# Nanobody swaps against a bacterial spore germination immunoglobulin-like domain

The starting design is a 125-residue nanobody (VHH) that the model cannot place on its target with any certainty. The target is a bacterial spore germination immunoglobulin-like domain-containing protein, of which this sequence may be a single domain.

Target sequence: MKLTVLSLGFVLLSGWLTNPHIASSSIPVEPSPAQQSVLVDGLPVPIPEYSNELFQNVTVQKIGEDKYAVQGKARVFEGVIDYVVEDGHNELAKGTAKADKAAPGWGEFHFLLQVKKAEPNSTLILVLFEESGKDDGQRLAELPIALPER

Starting nanobody: QVQLQESGGGTVQPGGSLKLSCSAAPESKYKLRVVGWFRQAPGQEREFVAGISSRGGSTYYADSVKGRFTISRDNAMNAVYLQMNSVKAEDTAVYYCAAMVRGRDVYEADVYDYWGQGTQVTVSS

This is the structural model for those sequences.
């Protein structure tokens, strides 16, 4: 009888995706399961990917001590993406990035972010949004993303 | 609330120039993403003329006015101007300033949130 179990390949992929609860606006949105991985300390780790109605396929990599690469797709007016970096108490950075297409199309964007923690044990949250002029600058479609520690 | 006020309308000869102004009040409580000019001649639909965005200063023009009209913005004065050069009889219309707080299709009147009362421009000999 040669009934060899060929299901071994699928058993190895389960169990390492977590879905923590999001408690506040400064807490990051839970990422989608990654389709790609990167090596961290020699081990494959999924690259977190974030999306909402105005931003898709957003990833962030730490590329230096206080430096991050941010990329993805956006569907925003004139391709202008607004962002801030917060730590729960302070706004540490604020700016804009440009996608290569404007709404209603999806444009690709990439930018470099340099930001230093105000407190060593804080968590930095990058928030992408489209700023409206309504109500002194309403933030549309906020996408909060924890900046990676590694 | 935003109230828009046009000024600068009047009579001008063909080939002449005229400058329209649009100001907004109260200026302290809003961020206008796009300010545009529309015009309406008797018996015609309101049509887009020109627009300017607040963030990058992008300008937009109807084909019928490209090269003749220039839109500009003075953020310190919270004002938008339409410089009309080489005017033609076809430019005779009531000109309306309009604004939107969230950027959308700048050519579509239906997406503009606020409108002025209009100012008459008459091109005649």

All structures and binding effects here are computed, with a model's score for the interface standing in for measurement. Residues are numbered sequentially along each chain, without an antibody numbering scheme. Each mutant is built on the best design so far and compared with it.

## Y60G

Y60G, in CDR2, is predicted to be harmful. It removes a large aromatic side chain and leaves a more flexible backbone. Neither version docks reliably, so no particular contact can be blamed, and the starting design stays.

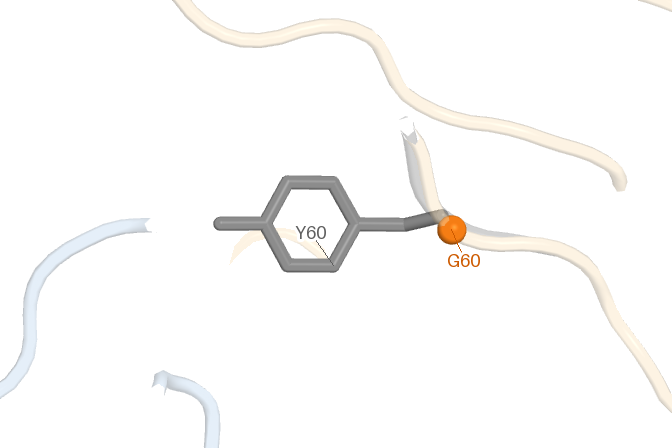
Y60G with the old binder overlaid on the new pose and no target residue near enough to draw; close-ups show old side chains in gray, new ones in orange and target residues in blue. The close-ups each come from a single predicted structure, whose polar contacts are dashed; the text follows the consensus of the predictions, so the two can differ.

## S53H

With S53H, also in CDR2, predicted binding is reduced. A small hydroxyl gives way to a bulkier imidazole ring, but the placement remains uncertain and offers no explanation.

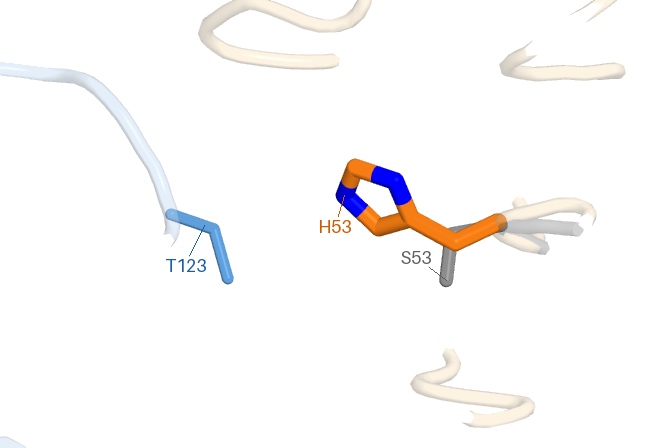
S53H near the target's Thr123, with the old binder overlaid on the new pose.

## R33Y/G103F

R33Y/G103F is inferior by the score. It puts aromatic rings in CDR1 and CDR3, at the cost of a positive charge and a flexible glycine. No dependable interface emerges, and the two effects cannot be separated.

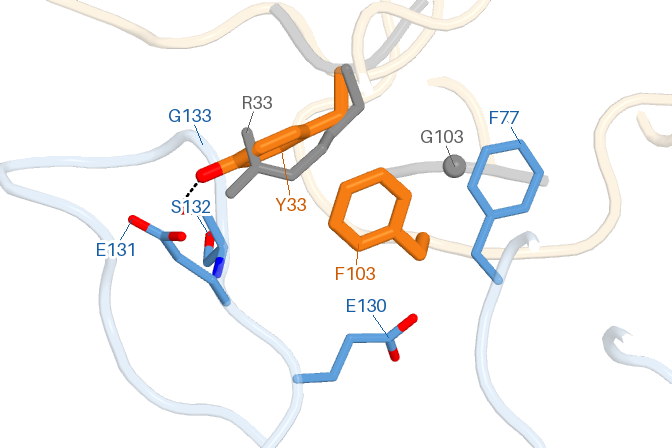
R33Y/G103F with the target's Phe77, Glu130, Glu131, Ser132 and Gly133.

## R55Y

R55Y is predicted to be harmful. CDR2 trades a long, positively charged side chain for a neutral aromatic one. Losing the charge may matter, though there is no settled pose in which to check this.

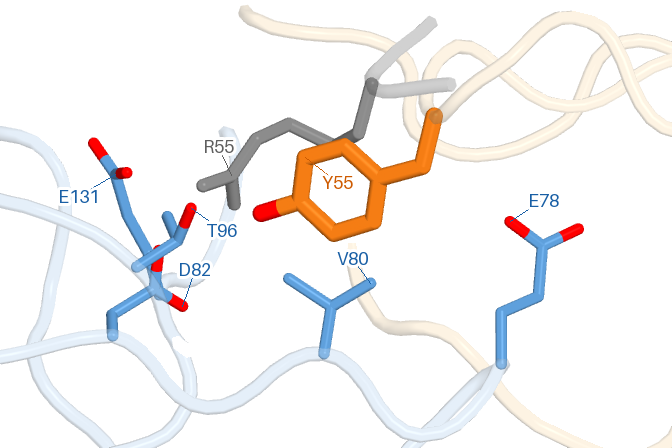
R55Y with the target's Glu78, Val80, Asp82, Thr96 and Glu131.

## V101P

Predicted binding is reduced by V101P in CDR3. Proline constrains the backbone and has no amide hydrogen to donate. Either property could hurt, but the docking is too uncertain to tell.

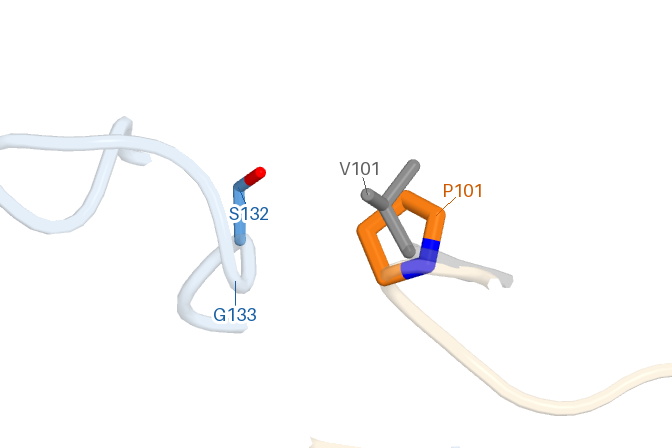
V101P beside the target's Ser132 and Gly133, with the old binder overlaid on the new pose.

## Y30F/R55K

The pair Y30F/R55K is inferior by the score. Both swaps are conservative: position 30 in CDR1 keeps its ring but loses the hydroxyl, and position 55 stays positive. The nanobody still finds no definite site.

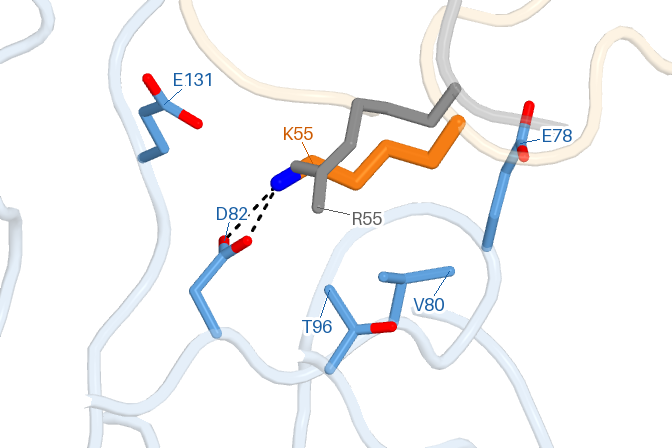
The R55K swap with the target's Glu78, Val80, Asp82, Thr96 and Glu131.

## S58T/Y60R

S58T/Y60R is predicted to be harmful. It adds a branching methyl group at one CDR2 position and replaces an aromatic ring with a positive charge at another. There are no trustworthy contacts to account for the result.

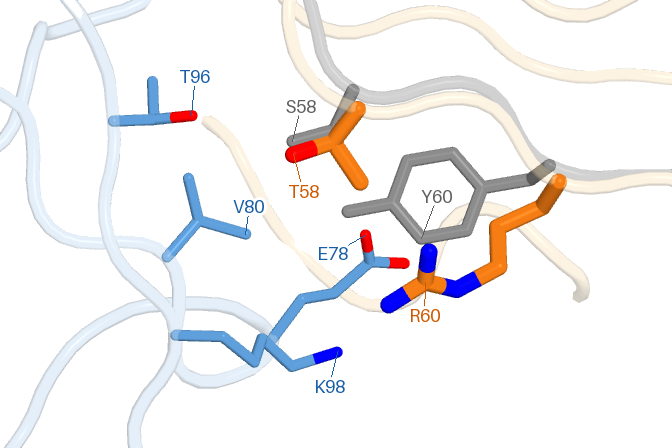
S58T/Y60R with the target's Glu78, Val80, Thr96 and Lys98, the old binder overlaid on the new pose.

## V34T/S53Y/R102H

For V34T/S53Y/R102H, predicted binding is reduced. CDR1 becomes more polar, CDR2 gains bulk and CDR3 loses most of a positive charge. The pose is again unresolved, and no single swap can be held responsible.

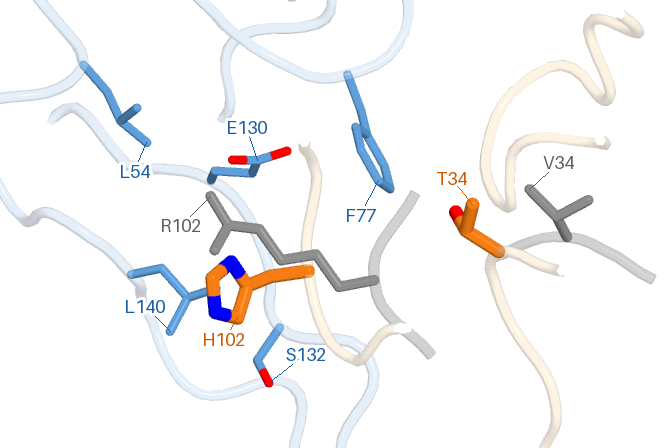
The V34T and R102H swaps with the target's Leu54, Phe77, Glu130, Ser132 and Leu140.

## R102E/G103E

R102E/G103E is inferior by the score. Adjacent glutamates make this stretch of CDR3 acidic, which could repel acidic parts of the target. That is only a guess without a reliable pose, and the starting design remains the best design so far.

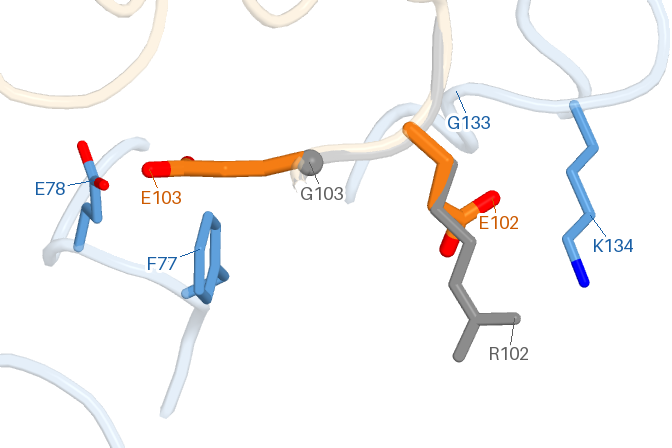
R102E/G103E with the target's Phe77, Glu78, Gly133 and Lys134, the old binder overlaid on the new pose.

## S58N

S58N is predicted to be helpful, and the nanobody now takes up a definite position. Where Ser58 had no dependable contacts, Asn58 in CDR2 lies against Glu78, in a loop of the target, and hydrogen-bonds to it. Asparagine reaches farther than serine or threonine, and its amide is a good donor for a carboxylate, which plausibly helps anchor CDR2. This mutant becomes the best design so far.

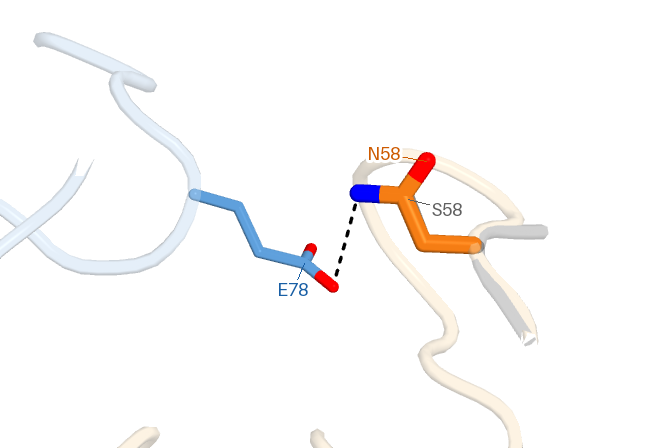
S58N beside the target's Glu78, with the old binder overlaid on the new pose.

## R102L

With R102L, predicted binding is reduced. Arg102 in CDR3 rests against the target's Ser132 and Leu140, whereas with leucine the whole placement becomes uncertain again. A hydrophobic residue might seem a natural partner for Leu140, but arginine's reach or charge appears to matter more. Arg102 stays.

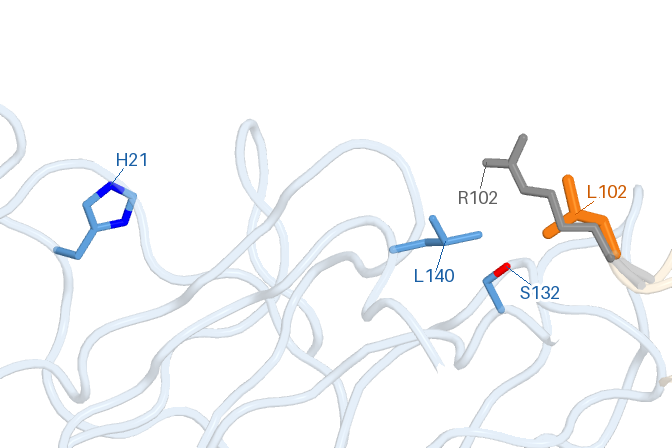
R102L with the target's His21, Ser132 and Leu140.

## Y30S/R55K

Y30S/R55K is far superior by the score. Neither tyrosine nor serine at position 30 touches the target consistently. Arg55 forms a salt bridge with the target's Asp82, while Lys55 pairs with both Asp82 and Glu131. The pose shifts, so that the nanobody's Arg33 gains a salt bridge to the target's Glu78 and its Lys31 no longer rests on Gly133.

R55K was also part of the unsuccessful Y30F/R55K, which hints that a small residue at position 30 matters. That mutant lacked Asn58, however, so neither swap is isolated. Both are carried forward.

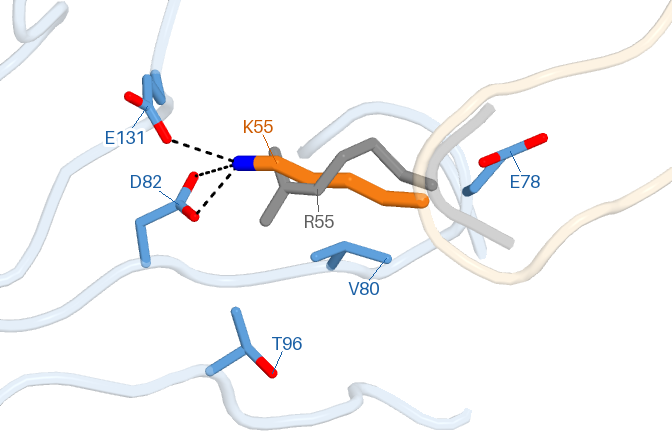
The R55K swap with the target's Glu78, Val80, Asp82, Thr96 and Glu131.

## K55R/G56L/D110E

Predicted binding is improved by K55R/G56L/D110E. The restored Arg55 keeps the salt bridge to the target's Asp82 but not the one to Glu131. Gly56 had no lasting contact, whereas Leu56 sits against the target's Glu78 and Val80, offering a nonpolar surface that suits the valine. Position 110 in CDR3 makes no regular contact as either acid.

The pose moves again. The nanobody's Arg33 leaves Phe77 and Glu78 for Glu131, forming a salt bridge and a hydrogen bond to its backbone, and Ser30 now hydrogen-bonds to the backbone of the target's Asp135. Leucine's packing is a plausible contributor, but the credit belongs to the set, which becomes the best design so far.

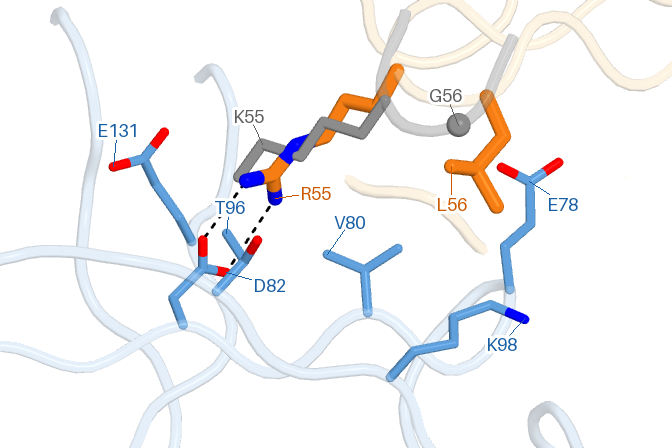
The K55R and G56L swaps with the target's Glu78, Val80, Asp82, Thr96, Lys98 and Glu131.

## S30F

S30F is predicted to be harmful. Phenylalanine cannot make serine's hydrogen bond to the backbone of the target's Asp135, and it finds no stable contact in exchange. Neighboring Lys31 also loses its main-chain hydrogen bond with the target's Gly133. A small polar residue seems to let CDR1 lie along this loop, consistent with the earlier results for aromatics at position 30. Ser30 is kept.

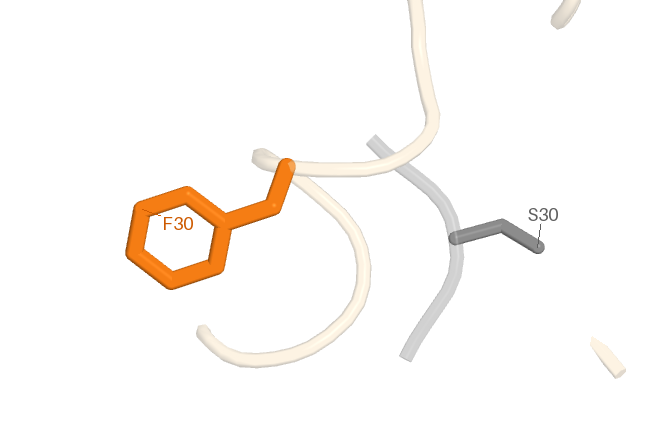
S30F, with no target residue near enough to draw.

## R33G

R33G is inferior by the score. Glycine gives up both the salt bridge and the backbone hydrogen bond that Arg33 makes with the target's Glu131. In CDR3, Val101 loses its main-chain hydrogen bond to Gly133, and a new contact between the nanobody's Ser53 and the target's Phe77 evidently does not compensate. Arg33 probably steadies the interface beyond its own contacts, and it stays.

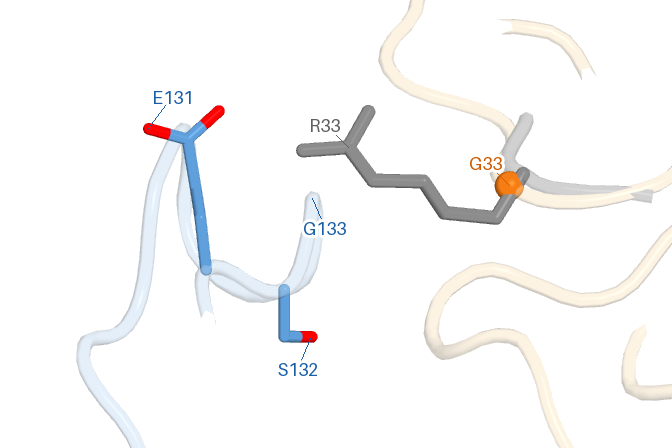
R33G with the target's Glu131, Ser132 and Gly133.

## V106F

With V106F in CDR3, predicted binding is reduced. Both valine and phenylalanine lean on the target's Phe77, and Ser53 gains a contact with that ring too. The contacts do not explain the drop, though the larger side chain may fit less comfortably. Val106 is retained.

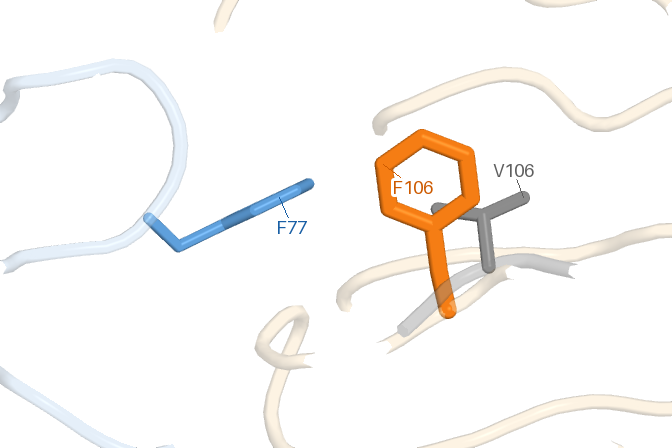
V106F beside the target's Phe77.

## The resulting design

The best design overall carries Y30S/G56L/S58N/D110E, with position 55 back at its original arginine. It is far superior to the start by the score, and the model is confident of its interface.

Final nanobody: QVQLQESGGGTVQPGGSLKLSCSAAPESKSKLRVVGWFRQAPGQEREFVAGISSRLGNTYYADSVKGRFTISRDNAMNAVYLQMNSVKAEDTAVYYCAAMVRGRDVYEAEVYDYWGQGTQVTVSS

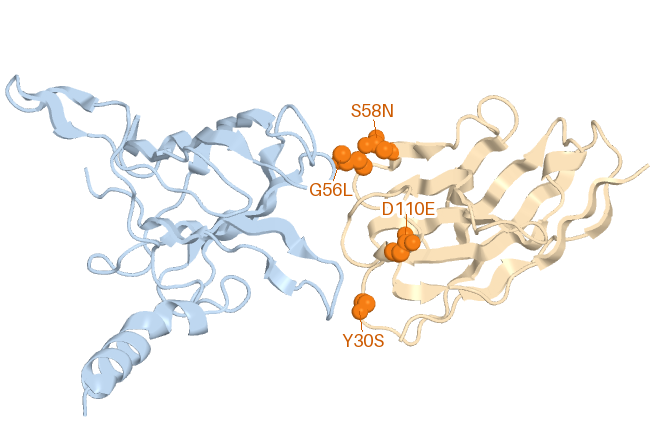
The whole final complex, with the target in pale blue, the nanobody in pale orange and the side chains that differ from the start as orange spheres.

## What this target wants from a binder

The predictions favor positive charges and hydrogen-bond donors facing a largely acidic site. The nanobody's Arg33 pairs with Glu131, Arg55 with Asp82 and Arg102 with Glu130, all on target strands, and Arg102 also lies against Leu140. Lysine can make the Asp82 salt bridge too. In the final model, CDR2 surrounds the target's Glu78 with hydrogen bonds from Ser53, Asn58 and Tyr60. Of these, asparagine at 58 is the one shown to improve predicted binding as a single swap.

Along the target's Ser132 to Asp135 stretch, the predictions favor a close fit to the backbone. The nanobody's Ser30 bonds to the main chain of Asp135, while Lys31 and Val101 pair their backbones with Gly133. Val101 also bonds to Ser132 and nestles against Gly133 and Lys134. The hydrophobic contacts come from aliphatic side chains, with Val34 and Val106 on the target's Phe77 and Leu56 on Val80. Glu110 makes no contact, and its value is unknown.

The predictions argue against removing the arginine at 33 or 102, and against phenylalanine at 30 or 106. With less structural support, because the pose was unsettled, they also disfavor histidine at 53, tyrosine at 55, glycine at 60, proline at 101 and paired acids at 102 and 103.